The target was L-2-amino-thiazoline-4-carboxylic acid hydrolase from Spirochaetota: MNEQNETRTLQLFYAGLMVDAAANFEHFGVAQQVREKKAREQAVAAPAQLAQLGIRSPRELFERFSGIFGCARWELAELEGGVVQAETRSCLACAIAKKRGGGKPCELYCINPFRGLAQALNPARELEVQETLWEGGRCLFRLS

The starting design was a 74-residue minibinder: DDDDFFFFFFFFFFFGLKFLSPKQQKEILLNYAENTLEDIIEFLKEKGKDEYTEEYIEKYEKAKEIVKEMKKLI

The two are predicted to dock like this:
């Protein structure tokens, strides 16, 4: 077919793998260990990942990451003090997990990467998660 | 040499950083998939092989080999 169909197929494959892995990490009782190890690895890998993904700013973080993985369309706003707020009402991984049965992908495959990449851009930044589609009606993040 | 080359270079870097090629995007997706497979295999092996973990380890190892083959084809 074409390159866009192949890319979407891989995005779907990876999203499915995320939720399957998350479910199995919980099932086998290793989820906390994985979260801790992945957070440490993310901190080390983030500078190289910024270059690979073409990310130079908080706005690019949300736009490029979701563009590559096809996971969400973020609506971005700048709040007082330079805080970046990101909101989405759709997430590919959450939709797959809820429809087919699967594990919560949020910490391992979204929040931790965003936090690590944001901190590599500016170590003083802190990612706050206000809401996720896993429990509510949207994902709402604030990067301060 | 003046601003033409510099504007072209700026345009390339600016838009190049925002637009990956389809091959580069597929490579990133496959690399992330492989890393996820490596993670689940590693943690299942650390948990210990029994009737349930062995079956999952075997399935994930096969999936990882498929991902490696796909990386050769893109």
């Amino acid at each position: 077919m074409n390159e866009q169909n192949e890319t979407r197929t891989l995005q779907l494959f990876y999203a499915g793998l995320m939720v399957d892995a998350a479910a199995n990490f919980e099932h086998f009782g290793v989820a906390q260990q994985v979260r801790e190890k992945k957070a440490r690895e993310q901190a080390v890998a983030a500078p190289a990942q910024l270059a690979q993904l073409g990310i130079r700013s908080p706005r690019e973080l949300f736009e490029r990451f979701s563009g590559i993985f096809g996971c969400a369309r973020w609506e971005l706003a700048e709040l007082e003090g330079g805080v970046v707020q990101a909101e989405t009402r759709s997430c590919l991984a959450c939709a797959i997990a809820k429809k087919r049965g699967g594990g919560k992908p949020c910490e391992l495959y979204c929040i931790n990467p965003f936090r690590g990449l944001a901190q590599a851009l500016n170590p003083a930044r802190e990612l706050e998660v206000q809401e996720t589609l896993w429990e509510g009606g949207r994902c709402l993040f604030r990067l301060s | 040499d003046d601003d033409d080359f510099f504007f072209f270079f700026f345009f390339f870097f600016f838009f190049g950083l925002k637009f990956l090629s389809p091959k580069q995007q597929k490579e990133i997706l496959l690399n992330y998939a492989e890393n996820t497979l490596e993670d689940i295999i590693e943690f299942l092996k650390e948990k210990g092989k029994d009737e349930y973990t062995e079956e999952y380890i075997e399935k994930y190892e096969k999936a990882k080999e498929i991902v490696k083959e796909m990386k050769k084809l893109i």

The site was mostly helical. It ran from the target's acidic Glu3 and Glu6, across a hydrophobic stretch including Leu10, Phe13, Leu17 and Phe69, to Phe28 and the basic Lys37 and Lys38. The binder lay along it with helix 2, supported by helix 3.

All structures and binding outcomes here were predictions about the interface, untested by experiment. Each candidate was compared with the incumbent, the best design so far. Below, residues belong to the binder unless identified as the target's.

## Candidate 1: E42W/V67I

The E42W/V67I change was predicted to hurt binding badly. Glu42 had formed a salt bridge with target Lys37, whereas tryptophan could only rest against it. Ile67, like valine, touched target Phe13. Losing the charge pair was a plausible cost, though neither replacement was tested alone.

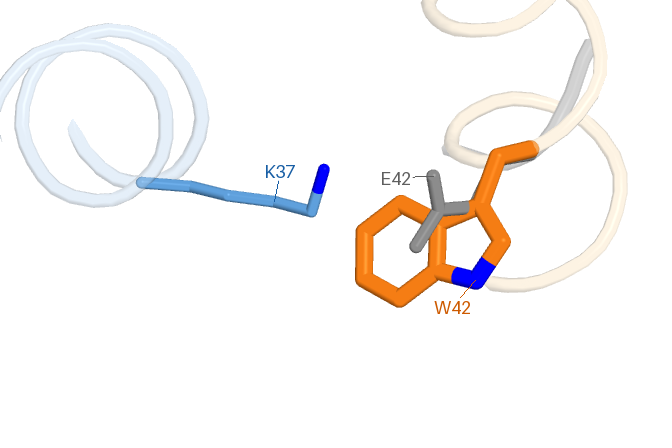
E42W beside target Lys37, with the old side chain gray, the new one orange and the target blue. Each close-up shows one of several predicted models, with close polar atoms joined by dashes; a bond that most other predictions lack is treated as absent in the text.

## Candidate 2: E42D/K47R

When it came to E42D/K47R, predicted binding got worse. Aspartate kept the negative charge but, probably for lack of reach, lost the bridge to target Lys37. Arg47 gained a hydrogen bond to the backbone of target Phe28, without rescuing the pair.

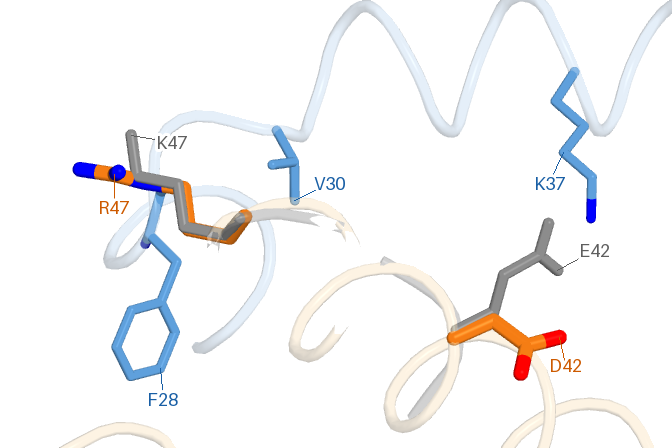
E42D and K47R with target Phe28, Val30 and Lys37.

## Candidate 3: I40F/V67L

With I40F/V67L in the binder, modelled binding went down sharply. Ile40 had lain against target Asn24 and Phe25, while phenylalanine reached target Met18, Ala21, Phe25 and Leu108. Leu67 stayed on target Phe13. Ile28, Tyr32 and Thr36 each lost some packing, suggesting that the larger ring disturbed the seating of helix 2.

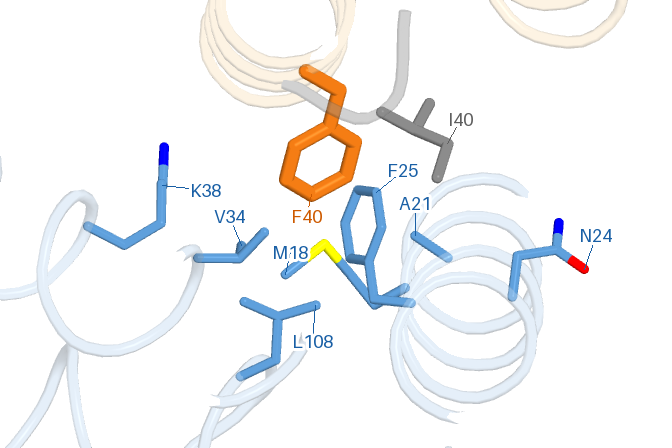
I40F among target Met18, Ala21, Asn24, Phe25 and Leu108.

## Candidate 4: P22E/A33L

The P22E/A33L variant was expected to bind far less strongly. Glu22, early in helix 2, added a hydrogen bond to target Thr7, and Leu33 extended from target Phe13 to Tyr14. Neighbouring Tyr32 lost its hydrogen bond to target Gln49, perhaps because leucine crowded a space that suited alanine.

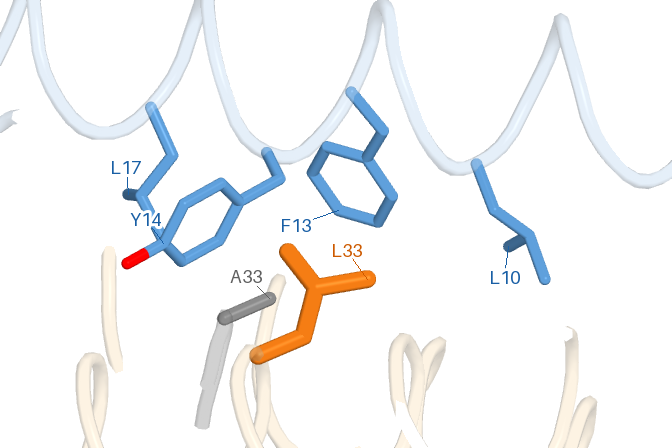
A33L with target Leu10, Phe13, Tyr14 and Leu17.

## Candidate 5: T36E/T53F

Given T36E/T53F, computed binding stayed about level, and the incumbent remained. Glu36 gained a hydrogen bond to target Tyr109 and a salt bridge to target Lys38, but Asp39 lost its own bridge to that lysine, so the effects may have cancelled. Phe53, like threonine, touched target Phe28.

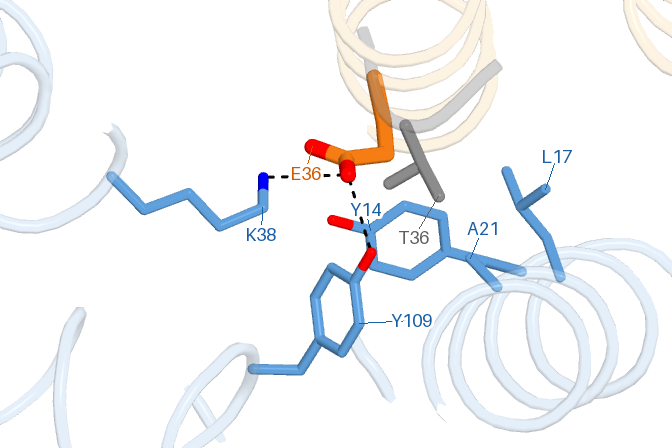
T36E near target Leu17, Lys38 and Tyr109.

## Candidate 6: L17G/L37I

Checked in silico, L17G/L37I looked like a wash and was not kept. Position 17, in helix 1, had no lasting target contact before or after. Ile37 preserved leucine's hydrophobic contact with target Leu17, consistent with their similar size.

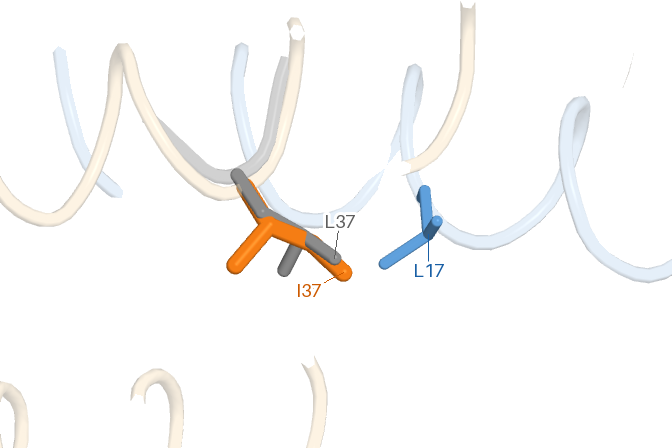
L37I against target Leu17.

## Candidate 7: P22E/L37M

The P22E/L37M change hurt predicted binding. Unlike proline, Glu22 put a negative charge near target Glu3, while Met37 reached beyond target Leu17 to Phe13. Hydrogen bonds from Tyr32 to target Gln49 and from Tyr60 to target Asp20 disappeared. Either repulsion or the longer side chain could have contributed.

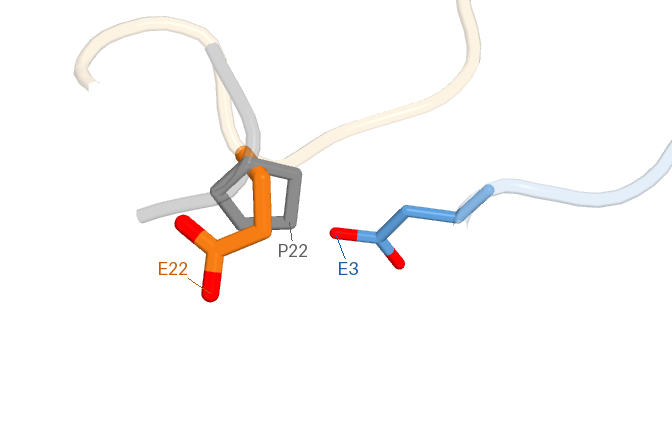
P22E beside target Glu3.

## Candidate 8: K18E/V67M

As for K18E/V67M, modelled binding got worse. Lys18, in helix 1, had held target Arg64 through packing and a backbone hydrogen bond, whereas glutamate paired with target Arg56. Met67 still met target Phe13. A new salt bridge thus did not guarantee a better interface.

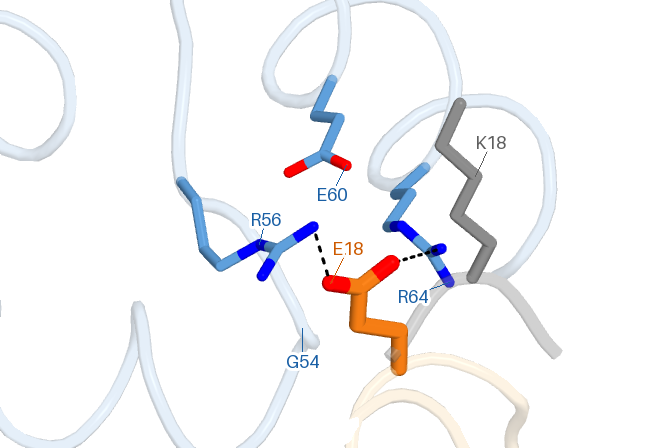
K18E with target Arg56, Glu60 and Arg64.

## Candidate 9: P22E/Y52Q

Once P22E/Y52Q was made, predicted binding went up, and this candidate became the incumbent. Proline had rested on target Glu3, but Glu22 only grazed target Glu3, Gln4 and Thr7. Gln52, in helix 3, touched target Phe28 as tyrosine had. The contacts did not explain the gain.

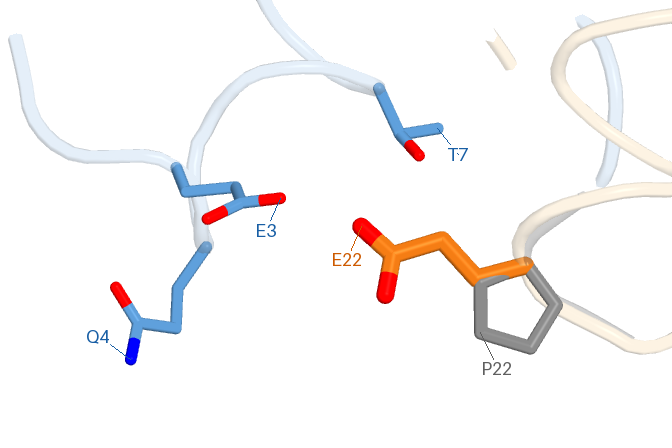
P22E near target Glu3, Gln4 and Thr7.

## Candidate 10: K26G/M70F

The K26G/M70F variant was predicted to bind less strongly. Lys26 had formed a salt bridge with target Glu6 and leaned on target Leu10. Glycine gave up nearly all of this and may also have loosened the helix. Met70 had merely brushed target Leu10, and phenylalanine found no stable partner.

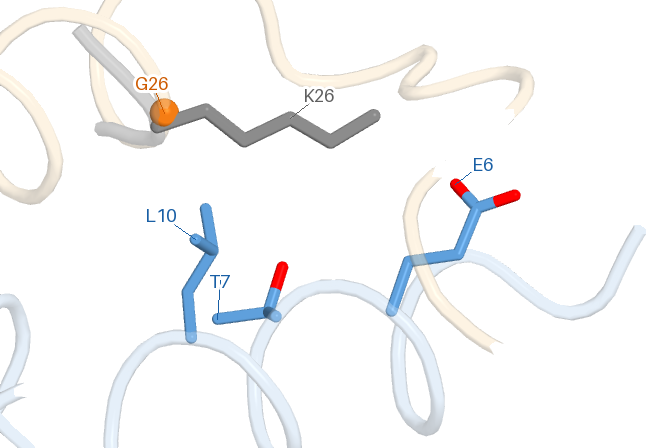
K26G with target Glu6, Thr7 and Leu10.

## Candidate 11: K26L/L37N

Computed binding dropped steeply with K26L/L37N. The binder could not be placed reliably, leaving its new contacts unknown. Removing the charge facing target Glu6 and setting a polar amide against target Leu17 were both plausible causes.

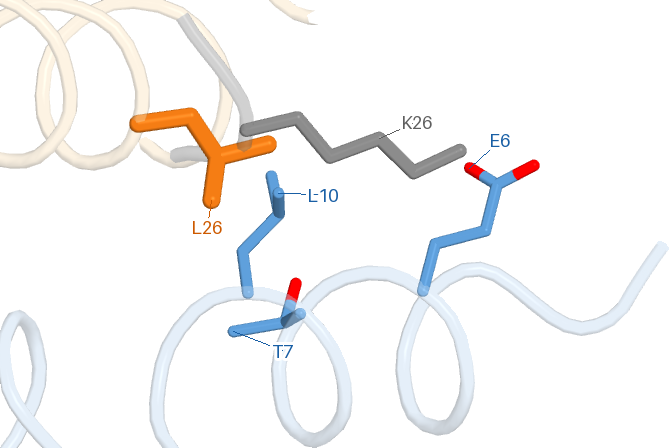
K26L with target Glu6, Thr7 and Leu10.

## Candidate 12: Y32V/L37H

In silico, Y32V/L37H looked like a major downgrade. Again no trustworthy arrangement emerged. Valine presumably could not replace the ring lying against target Tyr14 and Phe69 or its hydrogen bond to target Gln49, and histidine was a more polar partner for target Leu17.

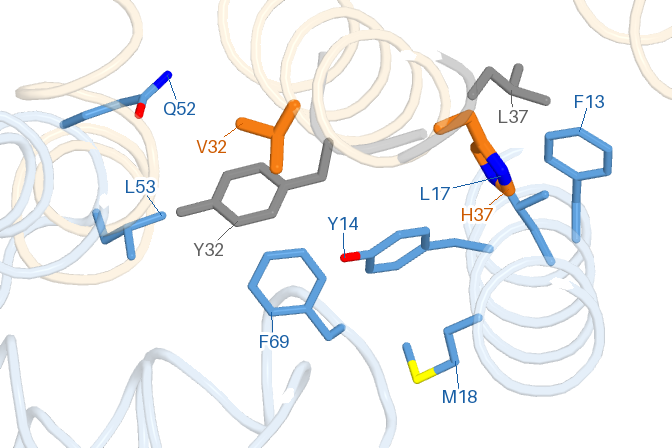
Y32V and L37H laid onto the incumbent's pose, near target Phe13, Tyr14, Leu17 and Phe69.

## Candidate 13: K26R/Y32A

The K26R/Y32A change hurt modelled binding. Arg26 kept the bridge to target Glu6 and added packing on target Thr7. Ala32 still touched target Tyr14 and Phe69 but could not hydrogen-bond to target Gln49, and Gln25 lost its bonds to the backbone of target Gly67 and Ile68. The missing ring seemed the likelier cause.

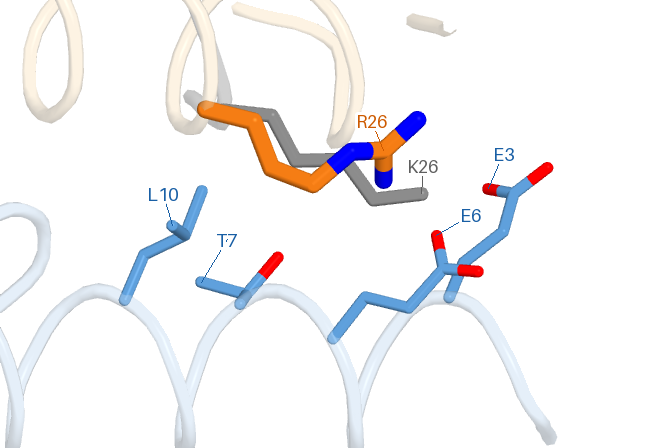
K26R with target Glu3, Glu6, Thr7 and Leu10.

## Candidate 14: L37F/I40V

When it came to L37F/I40V, computed binding got worse. Phe37 added target Phe13 to its contact with target Leu17, and Val40 touched target Ala21 as well as Phe25. Farther along the helix, Gln25 lost its hydrogen bonds to the target backbone, hinting that local repacking had distant costs.

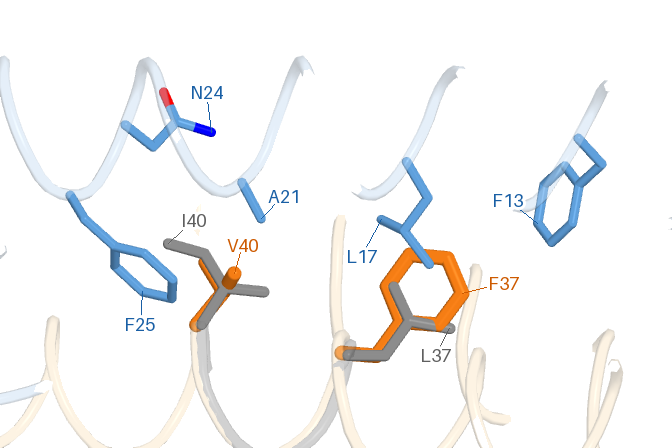
L37F and I40V with target Phe13, Leu17, Ala21 and Phe25.

## Candidate 15: I28V/D39T

With I28V/D39T in place, predicted binding went down. The smaller Val28 kept isoleucine's partners, target Gln52, Leu53, Ile68 and Phe69. Thr39 touched target Val34 and Lys38 but lacked aspartate's salt bridge to that lysine. This loss may have mattered, as may the renewed loss of Gln25's hydrogen bonds.

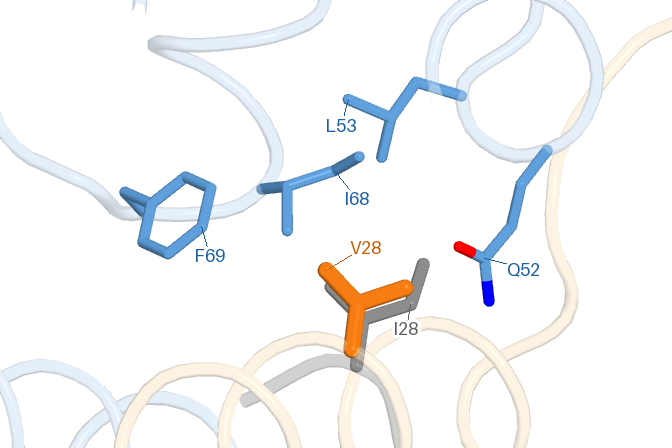
I28V among target Gln52, Leu53, Ile68 and Phe69.

## Candidate 16: K26L/F43L

The K26L/F43L variant was expected to bind much more weakly. Leu26 retained target Leu10 but lost the bridge to target Glu6. Phe43 had spanned target Phe25, Val30, Gln33, Val34 and Lys37, and leucine no longer reached target Phe25 or Lys37. The binder shifted, possibly because its grip had loosened toward both ends of helix 2.

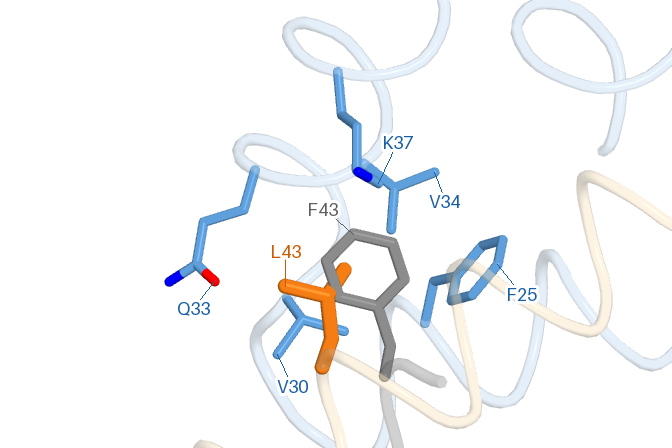
F43L with target Phe25, Val30, Gln33, Val34 and Lys37.

## Candidate 17: Q25K/Q52Y

Given Q25K/Q52Y, modelled binding dropped. Lys25 kept glutamine's hydrogen bond to the backbone of target Gly67 but lost that to target Ile68. An amide, able to both donate and accept, may have fitted better. Position 52 reverted to tyrosine, still against target Phe28, and could also have contributed.

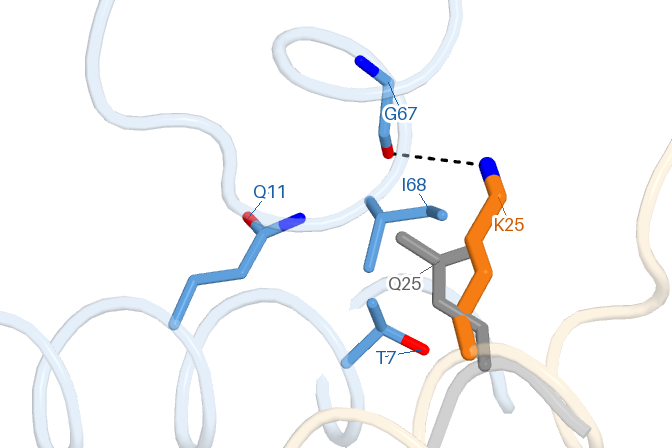
Q25K with target Thr7, Gln11, Gly67 and Ile68.

## Candidate 18: K26R/L29I

Checked in silico, K26R/L29I looked like an upgrade and became the incumbent. Arg26 bridged target Glu3 as well as Glu6 and lay along target Thr7 and Leu10. Ile29 kept target Leu10 and Phe69 while releasing target Gln11. Arginine's broad charged group plausibly suited the acidic patch, although it had not sufficed alongside Y32A and was never tested alone.

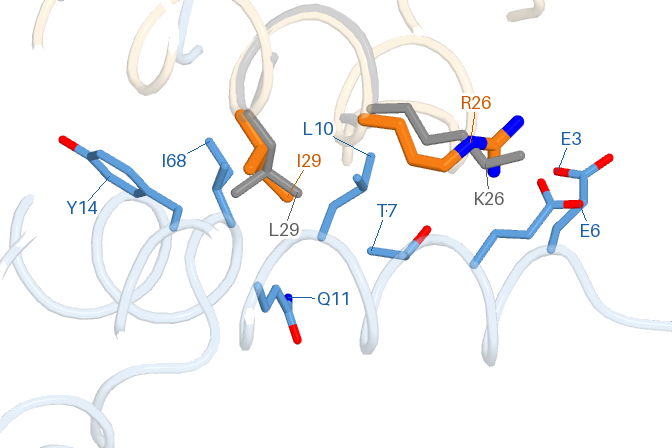
K26R and L29I with target Glu3, Glu6, Leu10 and Gln11.

## Candidate 19: F5E/F6A

The F5E/F6A change was roughly neutral for predicted binding and was not kept. Neither helix 1 position engaged the target consistently, before or after, which probably explained why such drastic replacements mattered so little.

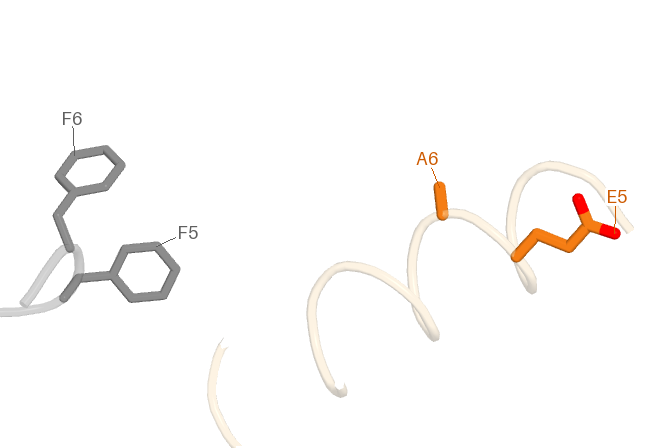
F5E and F6A, with the old binder laid onto the new pose and no target residue close enough to draw.

## The resulting design

The best design overall was candidate 18, which carried P22E/K26R/L29I/Y52Q. It had a confidently modelled interface and was predicted to bind better than the start.

Its sequence was: DDDDFFFFFFFFFFFGLKFLSEKQQREIILNYAENTLEDIIEFLKEKGKDEQTEEYIEKYEKAKEIVKEMKKLI

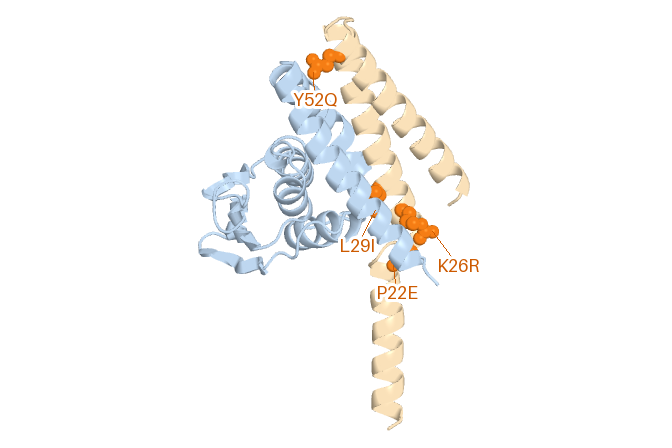
The final complex, with the target pale blue, the binder pale orange and the replaced side chains as orange spheres.

## What the target wanted

The predictions favored a helix 2 with a hydrophobic middle and charges matched to each end of the site. At one end, Arg26 paired with target Glu3 and Glu6, while the amide of Gln25 held the backbone of target Gly67 and Ile68. At the other, acidic Asp39 and Glu42 met target Lys37 and Lys38.

For packing, they favored aliphatic side chains at 28, 29 and 40, a small one at 33, leucine or isoleucine at 37, and aromatic rings at 32 and 43. On helix 3, Gln52 and Tyr56 covered target Phe28, Tyr60 hydrogen-bonded to target Asp20 and Asn24, and Val67 met target Phe13.

They disfavored removing the charges at 26, 39 or 42, shortening Glu42, shrinking the rings, adding bulk at 33, 40 or 67, and placing polar or longer residues at 37. Because replacements came in pairs, each of these preferences remained an inference. Extra contacts often came at the expense of established ones, so the predictions favored preserving the fit of the whole helix.